# Mutational trials of a minibinder against TusC

The target was the sulfurtransferase complex subunit TusC from Aliikangiella.

Target sequence: MTNEQITTCIIIKSPPFSAIDGKEGIDLALVCAAFDQQVNLIFVEQGIFHLIKSQDSNCIDDKLHDKQLNAIEFYDIDKIYVESESLEKFHLTEKHLLSHVDCLPSSDIKTLCHSANQTVIF

Starting binder sequence: PPDPEYARKLLRLFRTAARLLRRARRRGAGTQVRRIVLSLLRDMGRELRASGDPDIVDEAERIYAEAMQ

Structure prediction before any mutation:
């Protein structure tokens, strides 16, 4: 109770650029982490594209997206995960991702969410 | 009692949470998101009121009222 830290899993399904939902999920993660919660920020499905490194400097939206993630960087967010099956679905590997994320299989993500105090999907 | 620098940082965080609430309410969805954010705002508001700084408390009350509209 007094010593119990809340653990919150935030799952990002929404892709970048197409919806405010993904950005809002990242913002919530930052707020939760800044206010002493343990946060697992988890990217699945099209949400994994938030974590993709910019491959070409010709797209200004890609540069802005990379800057946002780098500026967010690990401001007390405890864990950032990507679903392995989602990477496979889109023919991606860990090498395509920003270096501060871990890959987990879907089964481990389910376990993680079941053990958390709360889970929310964006 | 919280120091004033912490209270001002907490107020900025409070404002961010309030924006999240407004966005969730405008979409008409995200019941779980609204619950989480409301809980955060309530807890942060308690700490901001404990600061004893009337300017911070007044600002927090205005932000909260706007988020609840």
């Amino acid at each position: 109770m007094t010593n119990e830290q809340i653990t919150t899993c935030i799952i990002i399904k929404s892709p970048p650029f197409s919806a405010i939902d993904g950005k809002e999920g990242i913002d919530l993660a930052l707020v939760c982490a800044a206010f002493d919660q343990q946060v697992n920020l988890i990217f699945v499905e099209q949400g994994i594209f938030h974590l993709i490194k910019s491959q070409d400097s010709n797209c200004i939206d890609d540069k802005l997206h990379d800057k946002q993630l780098n500026a967010i960087e690990f401001y007390d967010i405890d864990k950032i995960y990507v679903e392995s099956e989602s990477l496979e679905k889109f023919h991606l590997t860990e090498k395509h991702l920003l270096s501060h994320v871990d890959c987990l299989p879907s089964s481990d993500i389910k376990t993680l969410c079941h053990s958390a105090n709360q889970t929310v999907i964006f | 009692p919280p120091d004033p620098e912490y209270a001002r940082k907490l107020l900025r965080l409070f404002r961010t949470a309030a924006r999240l609430l407004r966005r969730a309410r405008r979409r008409g969805a995200g019941t779980q998101v609204r619950r989480i954010v409301l809980s955060l705002l309530r807890d942060m508001g308690r700490e901001l009121r404990a600061s004893g700084d009337p300017d911070i408390v007044d600002e927090a009350e205005r932000i909260y009222a706007e988020a609840m509209q």

All structures and binding outcomes described here were computed, and none was measured experimentally.

Trial 1. The double mutation L40W and M44P was predicted to be a large setback. Both original residues, in the binder's second helix, had packed against target F35, and the variant could not be placed on the target with confidence. Tryptophan may have been too bulky and proline may have disrupted the helix, but their effects were not separated.

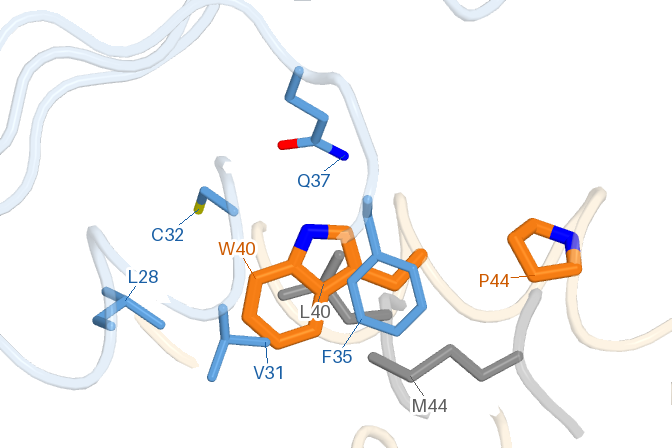
L40W and M44P near target L28, V31, C32, F35 and Q37, with old side chains in gray, new ones in orange and target residues in blue. Each close-up shows one of several predicted models, with close polar atoms joined by dashes; only those that persist from model to model count as bonds in the text.

Trial 2. The variant carrying L20V and R27L, both in the first helix, was modelled as a weaker binder. L20 had packed against target E24, D27 and L28, which the shorter valine scarcely reached. R27 had formed salt bridges with target D21 and E24, whereas leucine only grazed target A19. New contacts from binder T16 and R19 to target D27 apparently did not compensate.

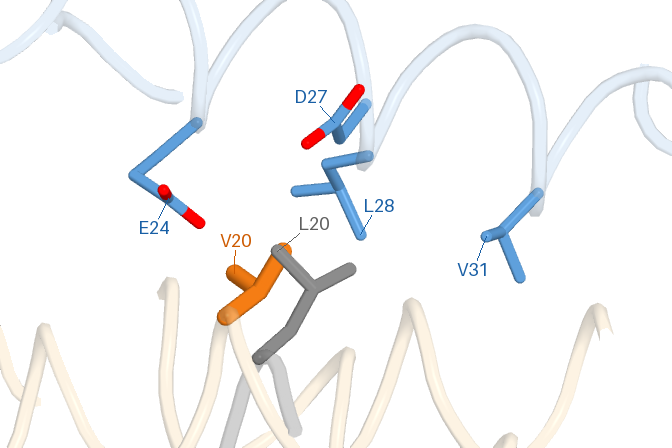
L20V beside target E24, D27, L28 and V31.

Trial 3. According to the prediction, Q32E left the binder about as good at holding the target. Q32, in the second helix, had rested against V120 on a target strand. Glutamate made only faint contact there, suggesting that this packing alone contributed little. The mutation was not retained.

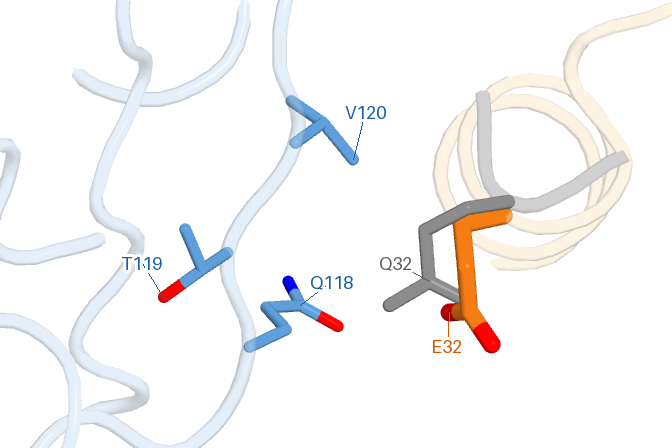
Q32E with target Q118, T119 and V120.

Trial 4. Predicted affinity after Q32H stood below that of the best design so far, still the starting sequence. Like glutamate, histidine hardly met target V120, but this time binder V33 also lost its packing on target F122. The rigid ring may have unsettled its neighbour.

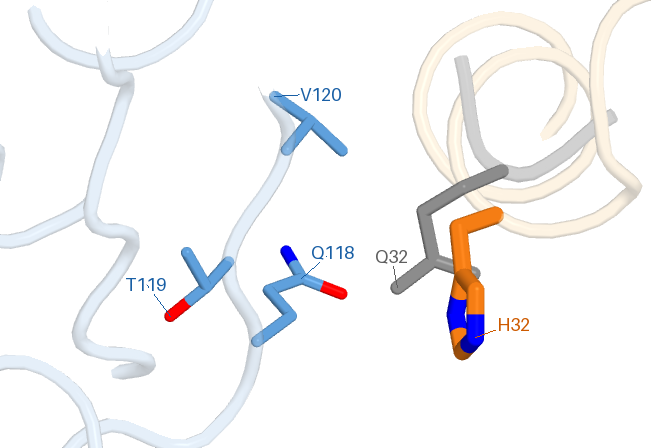
Q32H with target Q118, T119 and V120.

Trial 5. For modelled binding, E47M was essentially inconsequential and was not kept. Glutamate and methionine both packed on target F35 from the second helix, so the charge seemed dispensable. An added contact between binder R23 and target I20 brought no evident benefit.

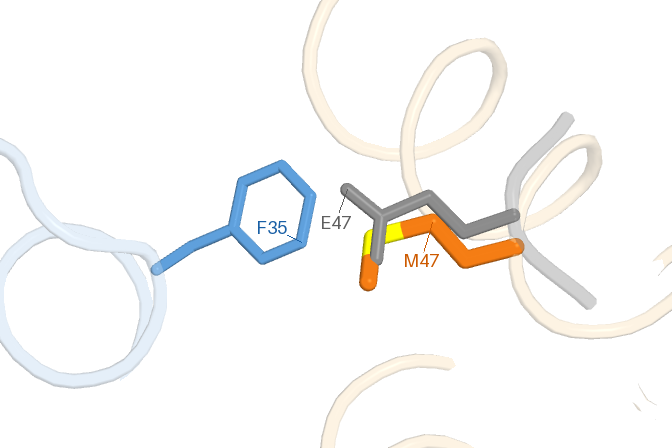
E47M next to target F35.

Trial 6. L13H, in the first helix, appeared favorable to predicted binding, and the variant became the best design so far. Leucine had packed against target V31, A34 and F35, while histidine kept only A34. Farther along the helix, however, binder T16 gained packing on target D27, R19 formed a salt bridge with that same aspartate, and R23 reached target I20. The benefit may have come from a reseating of the helix rather than from histidine's own contacts.

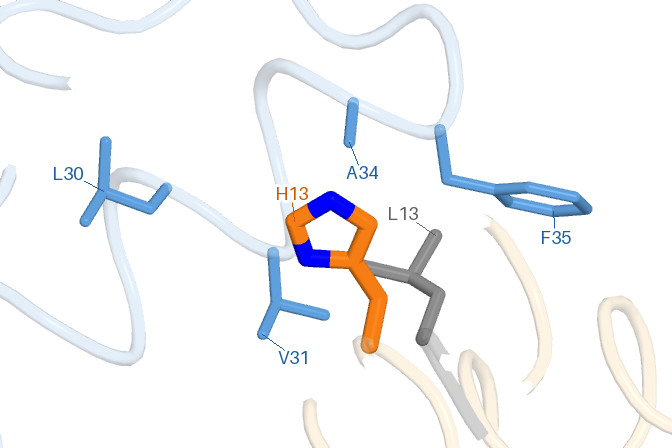
L13H among target L30, V31, A34 and F35.

Trial 7. Together, V33R and V37S were a predicted improvement and joined L13H in the best design so far. Arginine preserved the valine's packing on target V120 and F122, and added a salt bridge to target D21 and a hydrogen bond to the backbone of target I121. Its long stem and charged tip plausibly suited a hydrophobic patch bordered by an acid. Binder position 37 only brushed target L28, as either valine or serine. Nearby, binder Q32 gained a hydrogen bond to the target T119 backbone and I36 gained packing on target L28, while T16 lost contact with target D27. The contacts pointed toward arginine, but neither mutation was tested alone.

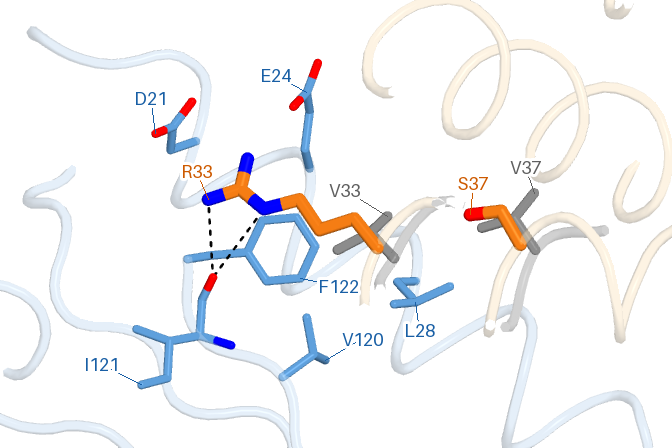
V33R and V37S with target D21, E24, L28, V120, I121 and F122.

Trial 8. The I36V variant, modelled with the target, bound about as well as the best design so far and was not adopted. Though a carbon shorter, valine maintained the second helix's packing on target L28, Q118 and V120. A contact between binder H13 and target Y75, present in the parent, disappeared at no clear cost.

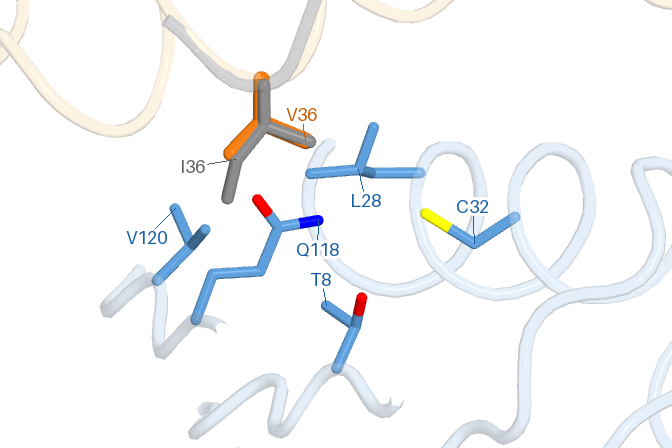
I36V surrounded by target T8, L28, C32, Q118 and V120.

Trial 9. According to the prediction, K9R made the binder no better or worse. Neither basic residue engaged the target steadily from this position in the first helix. Binder L40 gained packing on target V31 while R23 lost packing on target E24, and lysine was retained.

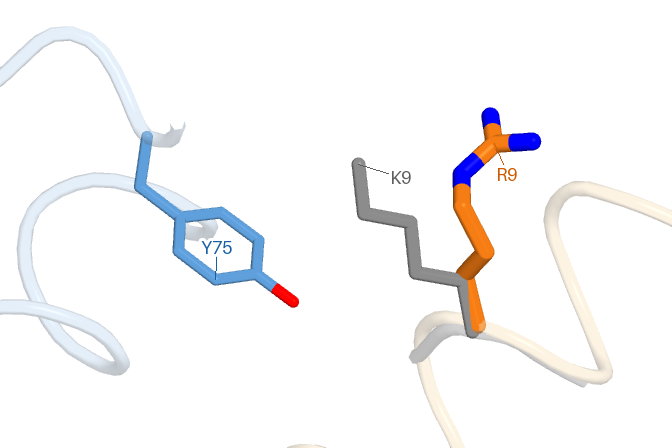
K9R and target Y75.

Trial 10. Computed affinity after K9R and R42Q was roughly level with that of the best design so far. Neither position 9 nor position 42, in the second helix, had a lasting target contact before or after, which probably explained why removing a charge mattered little. Neither mutation was carried forward.

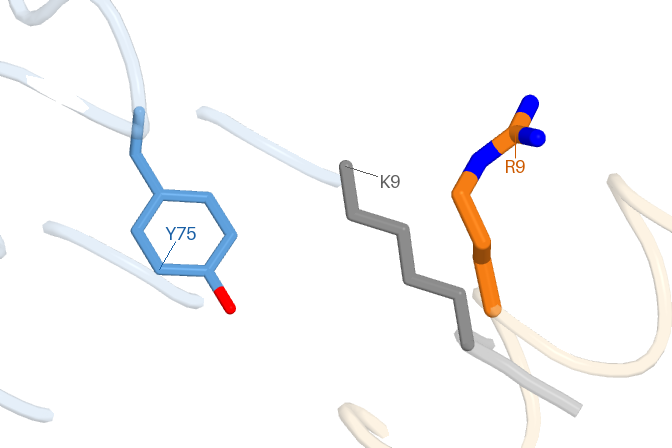
K9R, one of this trial's two mutations, with target Y75.

Trial 11. For predicted binding, the combination of L10F and S37T was harmful. Phenylalanine, in the first helix, packed on target F35 as leucine had, and threonine, like serine, only skimmed target L28. Binder H13 lost target Y75, but that loss had been tolerated in trial 8, so the contacts did not explain the decline.

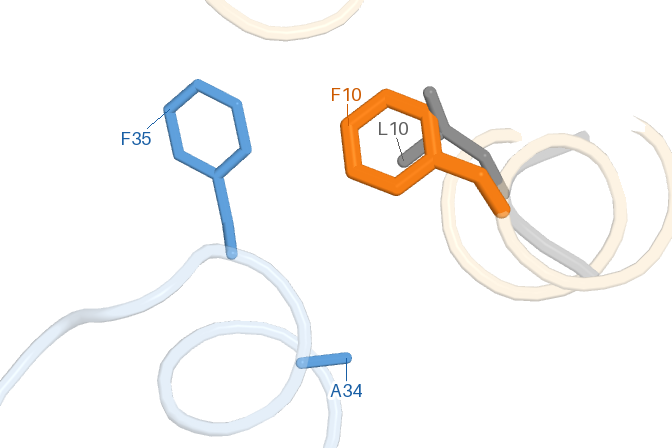
L10F beside target A34 and F35.

Trial 12. Pairing I36V with G52E seemed immaterial to modelled binding, and the pair was dropped. Valine again preserved the contacts with target L28, Q118 and V120, while position 52, in a binder loop, made no steady contact as glycine or glutamate. Extra packing of binder L40 on target V31 gave no apparent advantage.

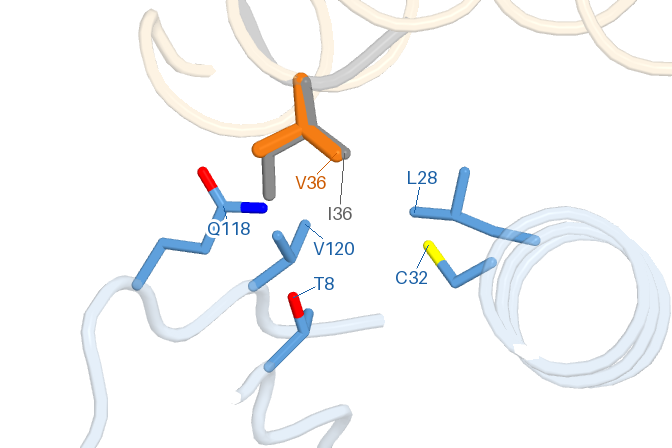
I36V, one of this trial's two mutations, with target T8, L28, C32, Q118 and V120.

Trial 13. H13Y with R27H amounted to a neutral change in the prediction and was not kept. Tyrosine retained the contacts of H13 with target A34 and Y75 and added target V31, whereas histidine at binder position 27 gave up the salt bridge to target D21. A gain may have offset a loss, or both may have been minor.

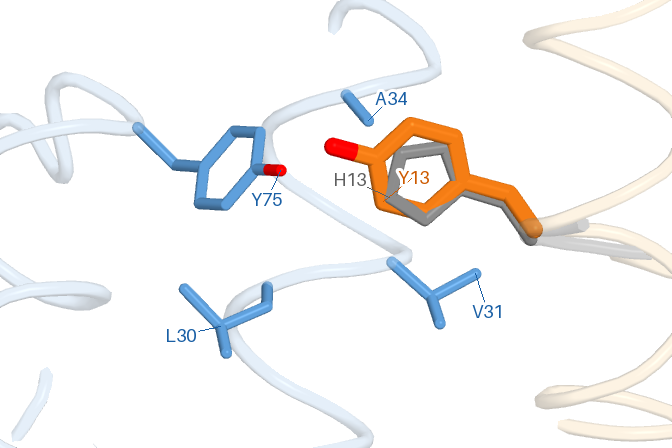
H13Y among target L30, V31, A34 and Y75.

Trial 14. The variant carrying Q32V and E47R was modelled as a much weaker binder. Valine still packed on target V120, but its side chain could not replace glutamine's hydrogen bond to the target T119 backbone. Arginine stayed against target F35, as glutamate had, and binder H13 lost target Y75. The missing hydrogen bond was a plausible cause, although the charge reversal at position 47 could also have contributed.

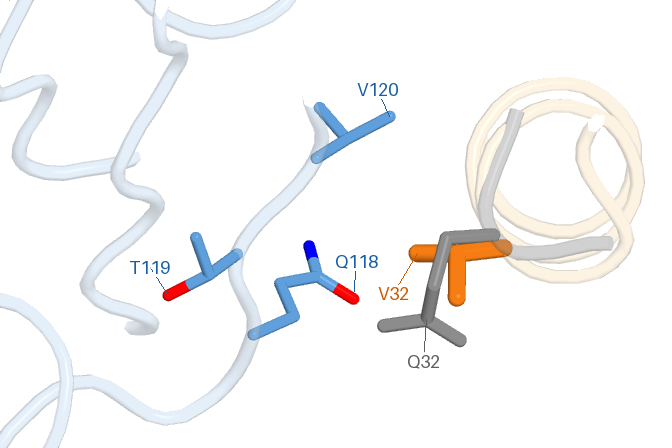
Q32V with target Q118, T119 and V120.

Trial 15. According to the prediction, R26A did little to the binder's hold on the target. Neither arginine nor alanine made steady target contact from this first-helix position, and the best design so far was unchanged.

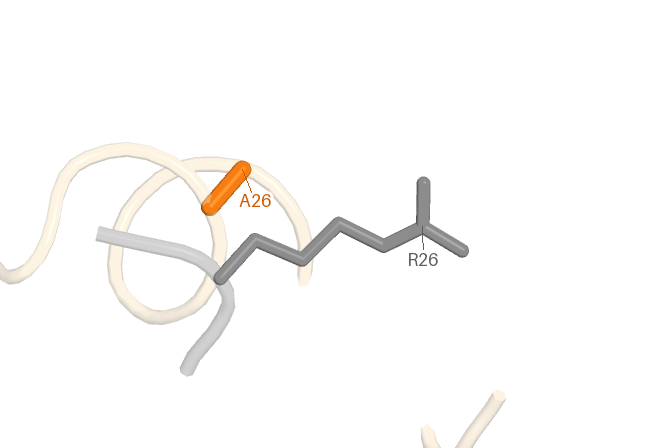
R26A, with no target residue close enough to be drawn.

Trial 16. Predicted affinity after L20M and R27H fell far below that of the best design so far. Methionine kept leucine's packing on target E24 and L28 but lost target D27. Histidine again forfeited the salt bridge to target D21, and binder L40 came away from target F35. Because R27H had been tolerated in trial 13, L20M was the likelier cause, though H13Y might have masked a cost there.

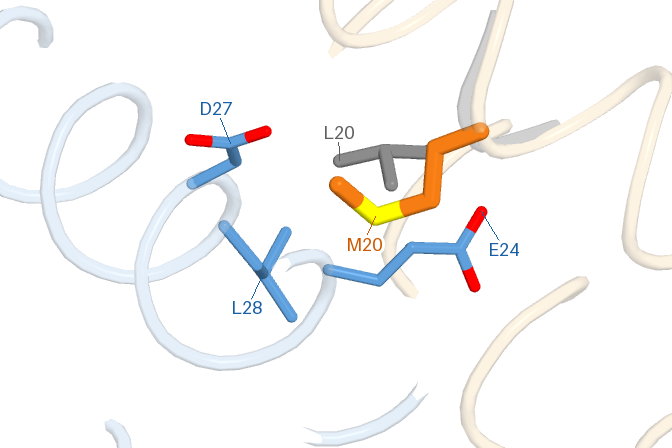
L20M against target E24, D27 and L28.

Trial 17. For computed binding, L40Y was severely harmful. Leucine had packed on target F35, but with tyrosine no reliable arrangement of the complex emerged. As with the tryptophan-containing variant of trial 1, a large aromatic ring probably did not fit here.

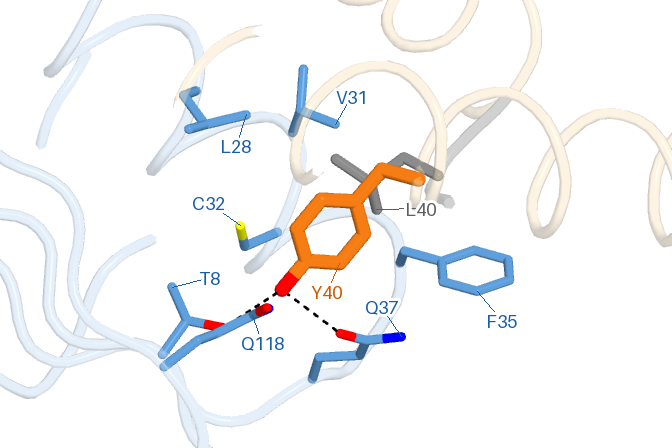
L40Y near target T8, L28, V31, C32, F35, Q37 and Q118.

The best design overall was that of trial 7, carrying L13H, V33R and V37S. It was predicted to bind better than the starting design, with a confidently modelled interface.

Final binder sequence: PPDPEYARKLLRHFRTAARLLRRARRRGAGTQRRRISLSLLRDMGRELRASGDPDIVDEAERIYAEAMQ

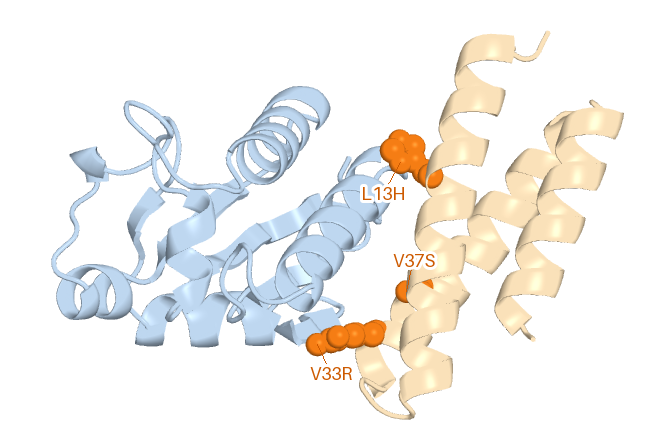
The final complex, with the target in pale blue, the binder in pale orange and side chains that differ from the start as orange spheres.

The predictions favored a binder that covered three regions of TusC. Around target F35, binder L10, L40, D43, M44 and E47 supplied the packing, with leucine preferred over large aromatics at position 40 and methionine tolerated at 47. Along the target helix spanning D21 to A34, the favored design used histidine at 13, threonine at 16 and leucine at 20, with arginines at 23 and 27 pairing with target E24 and D21. At the target strand from Q118 to F122, it used isoleucine or valine at 36, glutamine at 32 for a backbone hydrogen bond, and arginine at 33, introduced alongside serine at 37, to combine packing with polar contacts.

The predictions disfavored tyrosine at binder position 40 and histidine at 32. Variants that replaced L20 or contained L40W with M44P, L10F with S37T, or Q32V with E47R also fared worse, though only paired mutations were tested in those cases. Binder positions 9, 26, 42 and 52 lacked steady target contacts and tolerated the substitutions tried.